The target was an IPExxxVDY family protein from Persicobacter, possibly a single domain of it.

Target sequence: MKKRRLLVENNYDFQLMGIVAPMRAYKMVWYINQAMRIAFAKQKECTVHPFGREPIDISFYTYEAPYGNYRFIENRAVKSPKGEIHYLIPELKEFDFLLYVQGEMHKDYFERLKNGLEQLSIVHYFKIFEVDRIKAKENLIF

The binder was an antibody Fv, starting as: VH: QVQLQQSGTELKKPGASVKISCKATGYDFTYGDTEWIKQRPGHGLEWIGEIFLDMGLTNYNENFKGKATFTANTSSNTVYMQLSSLTSEDSAVYYCARDVGKYDALYWGQGTLVTVSA VL: DIVMTQSQKFMSTSVGDRVSVTCKASQNIGYDLAWYQEKPGQSPKTLIYSASSRHSGVPDRFTGSASGTDFTLTITNVQSEDLAEYFCQQDSTFHRTFGGGTKLEIK

Here is the predicted structure of the unmutated complex.
């Protein structure tokens, strides 16, 4: 039957990869899709309401796999009309892209991503974060 | 700064082929792709395609499949474009360009004039 | 493919004037638009990226703006060295497309 209003209890028990690469998001995604044989697809931009800040629009890509849902996100928000630069996760502003997996198989899928990305020289480097230790982690769930 | 140096002017006959080089140098060397653009008077600019230097992955504009072929020499940081079966419609200035990434803009080479005449 | 239209092929202006070059995208491209300047005998140079951000070294008399799918490059206090062709370029997808260009002449 019709679901009731839920008290939001977000699960942050997954890992996040911050990626530094000198590429536009659509090229990076195309490259990853070719190299790893997955199918990230661009989604309609989403407006995120960060605590204590103005709303920002976020560009992102998703891929639905069996028992896992992937997200590839541009950390830099879509440029405001005033030209201001804002970030989805400001404490990670040095990272161009944020990548994570949720779902039953999220640990296995994330490990495959890590191993695959280690082989791509276009990725200058990446760093793994425990999401529950990120201050702005609420912004990741949209 | 990344600098892109292209090979010189080419004069060719119809039916021949030509290979244009594009060498990247610079103090702030970065990874990325090399793109090729055709400029013909009165026809504006056309994106030909791109090559990702480190994996040799190529992506061509459909209109140039079979006409243009990209190759690379990674040890010399040089990308090549070969144009085959030249016709007068291939007479143009050809630019290589580098995608700078964070700034959503191209860094252009100096251009290579190709003239095809009987 | 995303078609970029610059309806003004030629514009004539005078030193000190204000001029606006327009570009229209056939679909929503967000702010994924660049403006290039090509002076006679030179390769294109970036003026504006992300629709409104000036590239390094570009005078502040060059400004870019966007409204929906309509994009404008405005040049104030036009100088003689602004004699050039100006073209827009979208980078919303892997297949870049360019406007047809607008030649600016200085009287």
């Amino acid at each position: 039957m019709k679901k009731r209003r839920l008290l939001v209890e977000n699960n942050y028990d997954f890992q996040l990869m911050g990626i530094v690469a000198p590429m536009r998001a659509y090229k990076m995604v195309w490259y990853i899709n070719q190299a790893m044989r997955i199918a990230f697809a661009k989604q309609k931009e989403c407006t995120v309401h960060p605590f204590g800040r103005e709303p920002i629009d976020i560009s992102f890509y998703t891929y639905e796999a069996p028992y896992g849902n992937y997200r590839f996100i541009e950390n830099r928000a879509v440029k405001s009309p005033k030209g201001e630069i804002h970030y989805l996760i400001p404490e990670l502003k040095e990272f161009d892209f944020l990548l994570y997996v949720q779902g039953e198989m999220h640990k296995d899928y994330f490990e495959r991503l890590k191993n695959g990305l280690e082989q791509l020289s276009i990725v200058h480097y990446f760093k793994i974060f425990e999401v529950d230790r990120i201050k702005a982690k609420e912004n990741l769930i949209f | 700064q990344v600098q892109l140096q292209q090979s010189g002017t080419e004069l060719k006959k119809p039916g021949a082929s030509v290979k244009i080089s594009c060498k990247a140098t610079g103090y702030d060397f970065t990874y990325g792709d090399t793109e090729w653009i055709k400029q013909r008077p009165g026809h504006g600019l056309e994106w030909i395609g791109e090559i990702f230097l480190d994996m040799g992955l190529t992506n061509y504009n459909e209109n140039f499949k079979g006409k243009a072929t990209f190759t690379a020499n990674t040890s010399s940081n040089t990308v090549y474009m070969q144009l085959s079966s030249l016709t007068s419609e291939d007479s143009a200035v050809y630019y290589c360009a580098r995608d700078v990434g964070k700034y959503d803009a191209l860094y252009w080479g100096q251009g290579t004039l190709v003239t095809v005449s009987a | 493919d995303i078609v970029m239209t610059q309806s003004q092929k030629f514009m004539s202006t005078s030193v000190g004037d204000r001029v606006s070059v327009t570009c229209k995208a056939s679909q929503n491209i967000g702010y994924d638009l660049a403006w290039y300047q090509e002076k006679p005998g030179q390769s294109p140079k970036t003026l504006i990226y992300s629709a409104s951000s000036r590239h390094s070294g570009v005078p502040d008399r060059f400004t870019g703006s966007a409204s929906g799918t309509d994009f404008t490059l405005t040049i104030t206090n036009v100088q003689s060295e602004d004699l050039a062709e100006y073209f827009c370029q979208q980078d919303s997808t892997f297949h870049r497309t360019f406007g047809g260009g607008t030649k600016l002449e200085i009287k």

The site combined a helical face (Tyr26, Lys27, Trp30, Tyr31) with nearby loop residues such as Arg24 and Ser121, and the strand residues Asp96 and His124. Binder residues carry H: or L: for the heavy or light chain, numbered sequentially along each; residues without a prefix are the target's.

Nothing was measured: all structures and effects on binding were computed. Each trial mutated the best design so far, called the template, and was compared with it.

## Trial 1: H:55, H:102, H:104 and L:92

Aspartate in place of H:Met55, asparagine in place of H:Lys102, tyrosine in place of H:Asp104 and methionine in place of L:Ser92 were evaluated together, and the result was a far looser predicted binder. H:Met55 had packed against Tyr31 and Ala35, and H:Lys102 had formed a salt bridge with Asp96; the other two made little or no contact. The variant could not be placed reliably, leaving its contacts unknown.

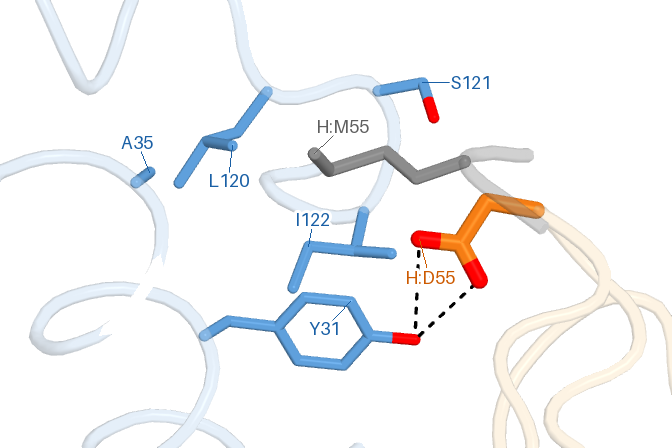
Aspartate in place of H:Met55 near Tyr31 and Ala35, with the old side chain gray, the new one orange and target residues blue. Here and below, any dashes link polar atoms that lie close in one sampled model; some don't hold up in repeat predictions, and the text doesn't count them.

## Trial 2: H:102

Predicted affinity following asparagine in place of H:Lys102 alone decreased sharply. No trustworthy pose emerged, but a short, neutral amide cannot keep the salt bridge to Asp96, suggesting that this CDR-H3 position needed reach and positive charge. This mutation could by itself have accounted for trial 1.

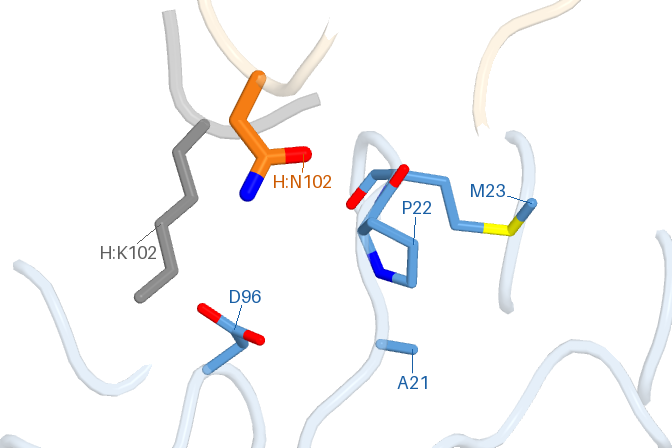
Asparagine in place of H:Lys102, with Pro22, Met23 and Asp96.

## Trial 3: L:91

According to the model, glutamine in place of L:Asp91 decreased binding. The CDR-L3 aspartate had lain against Arg24 and Tyr26, forming a salt bridge with the first and a hydrogen bond with the second. The new pose was uncertain, though losing the charge opposite Arg24 was a plausible cause.

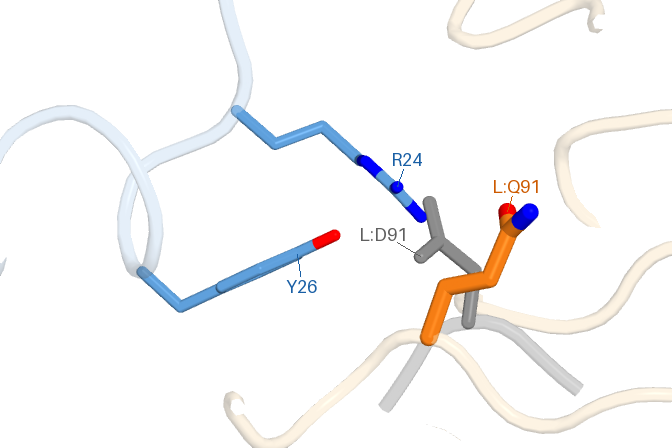
Glutamine in place of L:Asp91, with Arg24 and Tyr26.

## Trial 4: H:31

The binder was modified with alanine in place of H:Tyr31, and its predicted affinity held roughly steady. The CDR-H1 ring had rested on His124, whereas alanine only grazed Ser121 and Ile122, and H:Phe52 lost contact with Lys27. The ring appeared dispensable, but the template was kept.

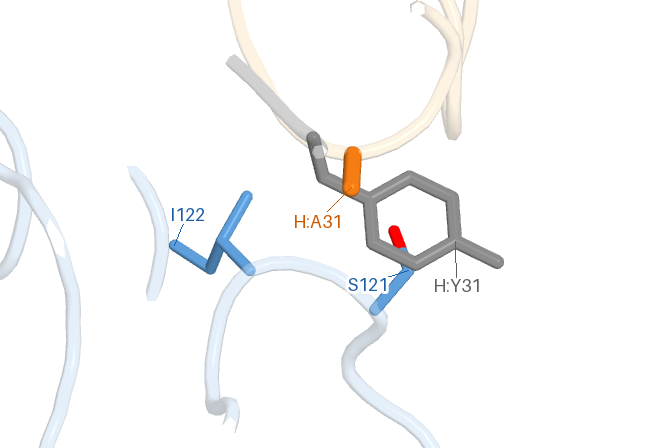
Alanine in place of H:Tyr31 near Ser121 and Ile122, with the old binder laid onto the new pose.

## Trial 5: L:93 and L:94

Aspartate in place of L:Thr93 and tyrosine in place of L:Phe94 were tested together, giving a tighter predicted binder. L:93 lost its backbone hydrogen bond to Tyr26, while the ring at L:94 stayed against that residue. H:Glu50 gained packing and a hydrogen bond with Tyr26, H:Phe52 traded Trp30 and Tyr31 for Ile122, and H:Glu35 lost its salt bridge to Lys27. Neither mutation could be credited alone, and both entered the template.

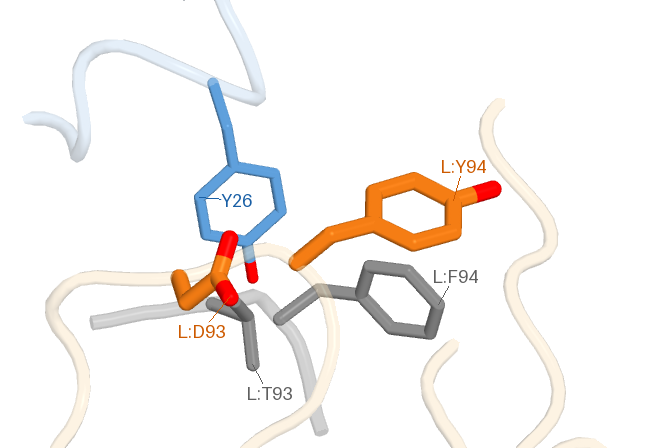
Aspartate in place of L:Thr93 and tyrosine in place of L:Phe94, beside Tyr26.

## Trial 6: H:30, H:101, L:93 and L:94

Predicted affinity following serine in place of H:Thr30, aspartate in place of H:Gly101, valine in place of L:Asp93 and phenylalanine in place of L:Tyr94 decreased. H:30 still only brushed Ser121, H:101 lost a backbone hydrogen bond to Arg24, and H:Glu50 and L:93 let go of Tyr26. New contacts, including the phenylalanine's with Trp30 and a salt bridge from L:Asp32 to Arg24, apparently did not compensate.

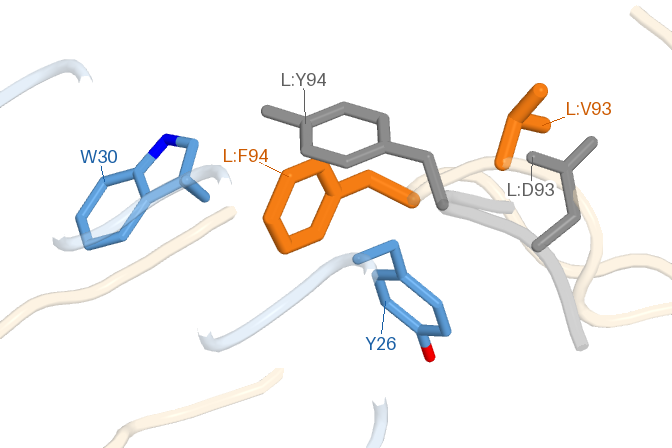
Valine in place of L:Asp93 and phenylalanine in place of L:Tyr94, with Tyr26 and Trp30.

## Trial 7: H:53

In the model, proline in place of H:Leu53 increased binding. Neither residue made lasting contact with the target, but the pose shifted. H:Glu35 regained Lys27, H:Tyr31 packed against Ser121, H:Phe52 moved from Ile122 back to Trp30, and H:Glu50 left Tyr26. Proline restricts the backbone, so it may have acted by shaping CDR-H2. It was carried forward.

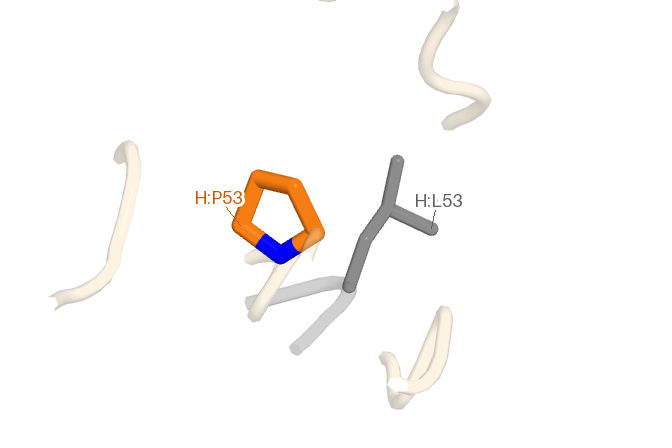
Proline in place of H:Leu53, with no target residue close enough to be drawn.

## Trial 8: H:57 and L:94

The binder received isoleucine in place of H:Leu57 and tryptophan in place of L:Tyr94, and its predicted affinity fell steeply. The leucine had nestled against Trp30, Tyr31 and Gln34, while the tyrosine only skimmed Tyr26 in this template. Earlier branching at H:57 or extra bulk at L:94 might have spoiled the fit, but there was no dependable pose to show either.

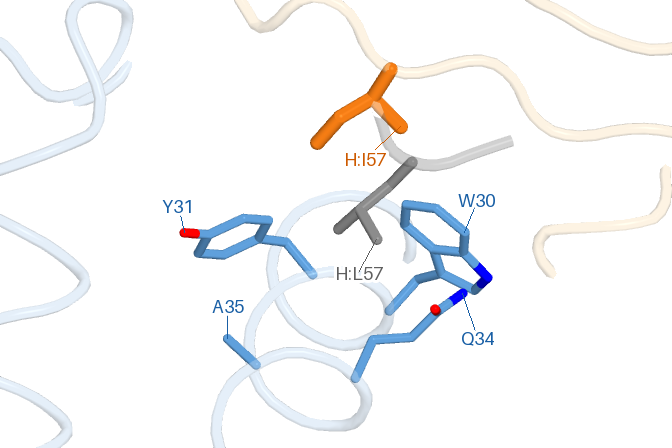
Isoleucine in place of H:Leu57, with Trp30, Tyr31 and Gln34.

## Trial 9: H:102

Arginine in place of H:Lys102 was evaluated next, and the resulting binder was predicted to be tighter. Arginine kept the packing and salt bridge with Asp96 and added contact with Pro22. Its broad guanidinium group probably supplied more surface while preserving the charge that asparagine had removed. It joined the template.

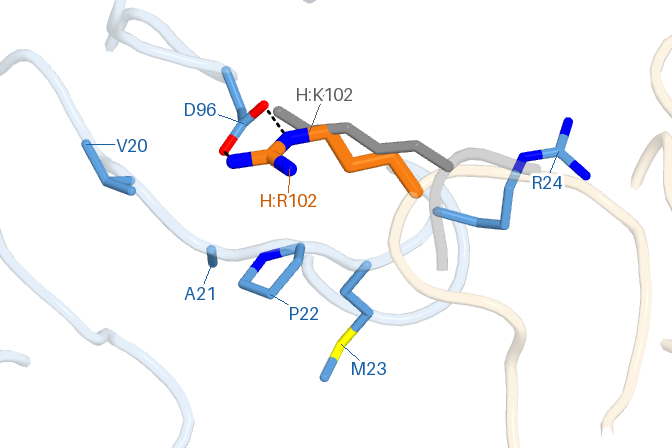
Arginine in place of H:Lys102, with Pro22 and Asp96.

## Trial 10: H:59

Computed affinity following glycine in place of H:Asn59 decreased greatly. The asparagine had packed against Trp30, which glycine scarcely reached. H:Leu57 also lost Trp30, although L:Tyr94 gained it. Removing the side chain likely uncovered part of the indole and may have loosened the local backbone.

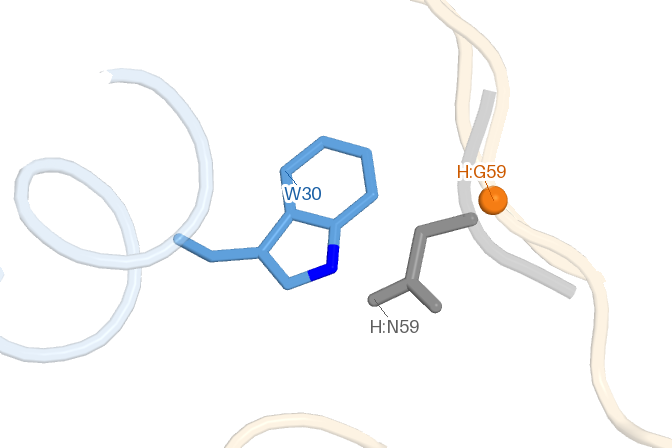
Glycine in place of H:Asn59, beside Trp30.

## Trial 11: H:31, H:59, H:101 and H:102

According to the model, leucine in place of H:Tyr31, tyrosine in place of H:Asn59, isoleucine in place of H:Gly101 and methionine in place of H:Arg102 greatly decreased binding. The old residues had met Ser121 and His124 (H:31), Trp30 (H:59), Pro22 and Met23 (H:101, faintly), and Pro22 and Asp96 (H:102). No reliable pose was found. Losing the charge facing Asp96 was a likely contributor, given trial 2, but was not isolated here.

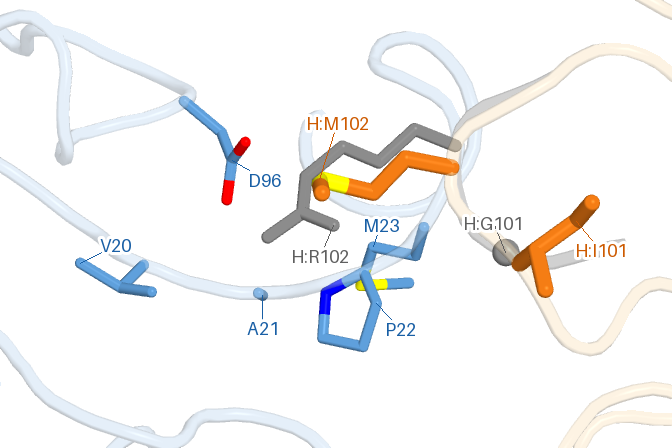
Isoleucine in place of H:Gly101 and methionine in place of H:Arg102, with Pro22, Met23 and Asp96.

## Trial 12: H:31, H:55, H:101 and H:104

The binder was modified with leucine in place of H:Tyr31, isoleucine in place of H:Met55, aspartate in place of H:Gly101 and glycine in place of H:Asp104, and its predicted affinity rose. Leucine kept the packing on Ser121 and His124 and added a backbone hydrogen bond to His124. Isoleucine preserved hydrophobic contact with Tyr31 and Leu120, while H:101 and H:104 remained marginal. Nearby, H:Phe52 exchanged Met23 for Ile122, and H:Asp54 swapped a hydrogen bond to Ser121 for one to the Ile122 backbone. The gain belonged to the set, and all four were retained.

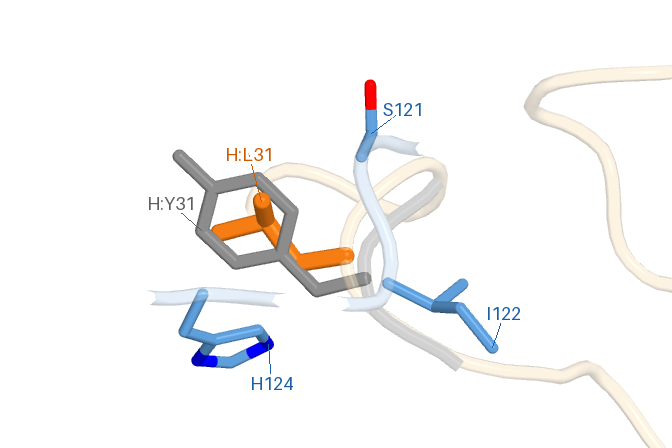
Leucine in place of H:Tyr31, with Ser121, Ile122 and His124.

## Trial 13: L:94

Valine in place of L:Tyr94 was tested, and the result was predicted to bind about as tightly as the template. The tyrosine now lay against Tyr26, Lys27 and Trp30, whereas valine only brushed Tyr26. The contacts did not explain why this loss cost so little. Tyrosine stayed.

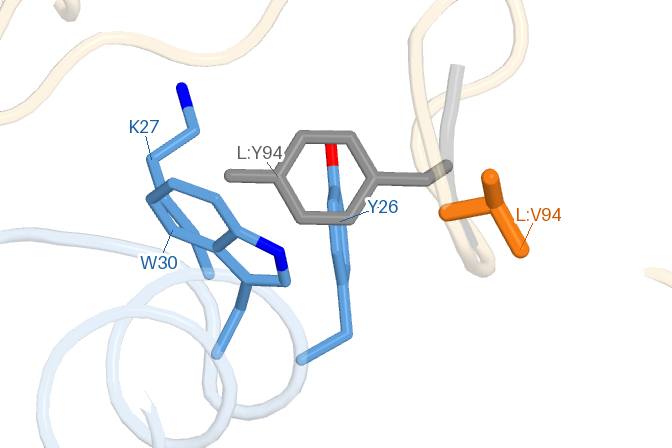
Valine in place of L:Tyr94, with Tyr26, Lys27 and Trp30.

## Trial 14: H:33, H:57, H:104 and L:93

Predicted affinity following arginine in place of H:Asp33, proline in place of H:Leu57, leucine in place of H:Gly104 and leucine in place of L:Asp93 decreased sharply. The pose was unresolved. H:Asp33 had formed a salt bridge with Lys27, which arginine would be expected to repel, and proline could have disrupted the packing around Trp30. The other two positions had made only glancing contact.

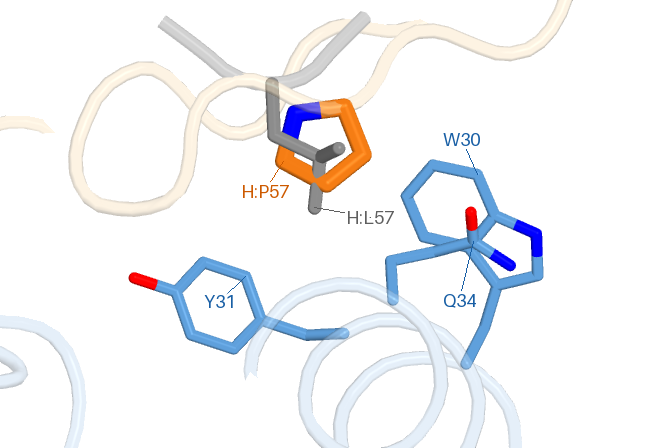
Proline in place of H:Leu57 near Trp30, Tyr31 and Gln34, with the variant laid onto the earlier design's pose.

## Trial 15: H:57, H:101, L:91 and L:93

In the model, phenylalanine in place of H:Leu57, asparagine in place of H:Asp101, glycine in place of L:Asp91 and glutamate in place of L:Asp93 greatly decreased binding. The pose shifted: phenylalanine kept Trp30 but traded Tyr31 and Gln34 for Tyr26 and Lys27, and H:Leu31 left Ser121 and His124. Glycine kept only a backbone hydrogen bond to Arg24, losing the salt bridge and Tyr26, while H:101 and L:93 made little or no contact. The loss at L:91 echoed trial 3, though no single cause could be assigned.

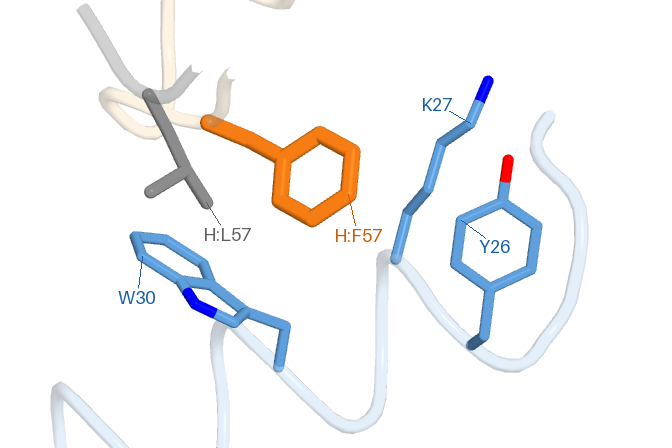
Phenylalanine in place of H:Leu57 near Tyr26, Lys27 and Trp30, with the old binder laid onto the new pose.

## Trial 16: H:57

The binder received asparagine in place of H:Leu57, and its predicted affinity fell steeply. Asparagine still touched Trp30 and Gln34, even hydrogen-bonding to the latter, but lost Tyr31. H:Asp54 also lost packing on Tyr31 and traded its bond to the Ile122 backbone for one to Ser121. A polar amide seemed a poor substitute for leucine against this aromatic patch.

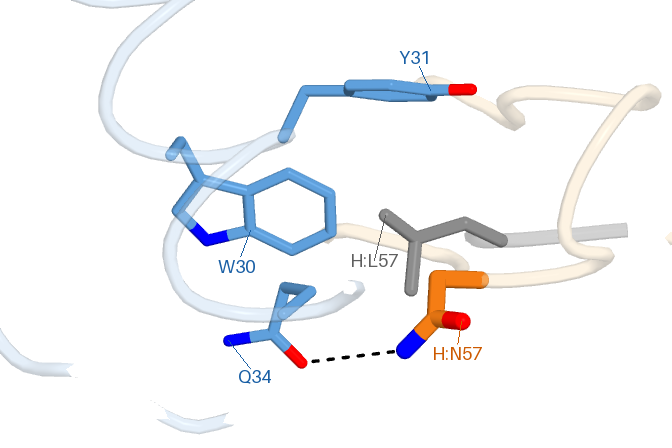
Asparagine in place of H:Leu57, with Trp30, Tyr31 and Gln34.

## What the predictions favored

The best design came from trial 12 and was predicted to bind far more tightly than the start, with a confidently modelled interface. It carried H:Leu31, H:Pro53, H:Ile55, H:Asp101, H:Arg102, H:Gly104, L:Asp93 and L:Tyr94.

Final sequence: VH: QVQLQQSGTELKKPGASVKISCKATGYDFTLGDTEWIKQRPGHGLEWIGEIFPDIGLTNYNENFKGKATFTANTSSNTVYMQLSSLTSEDSAVYYCARDVDRYGALYWGQGTLVTVSA VL: DIVMTQSQKFMSTSVGDRVSVTCKASQNIGYDLAWYQEKPGQSPKTLIYSASSRHSGVPDRFTGSASGTDFTLTITNVQSEDLAEYFCQQDSDYHRTFGGGTKLEIK

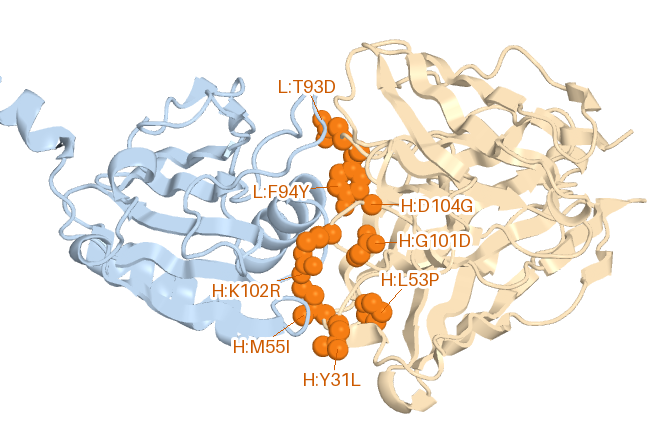
The final complex, with the target pale blue, the binder pale orange and side chains that differ from the start as orange spheres.

The predictions favored complementary charges around a hydrophobic patch. Asp96 called for a long, positive side chain at H:102, with arginine ahead of lysine, and Arg24 and Tyr26 for aspartate at L:91. Lys27 was held by H:Asp33, H:Glu35, H:Glu50 and H:Asp99, although none was tested alone.

Over Trp30 and Tyr31, the model favored leucine at H:57 and asparagine at H:59, alongside H:Phe52 and a hydrophobic H:55. Proline at H:53 helped without touching the target, while H:31 and L:94 tolerated smaller side chains. The changes to avoid were neutralizing H:102 or L:91, stripping the side chain from H:59, and making H:57 polar; every variant that replaced that leucine, alone or in combination, was predicted to bind far more weakly.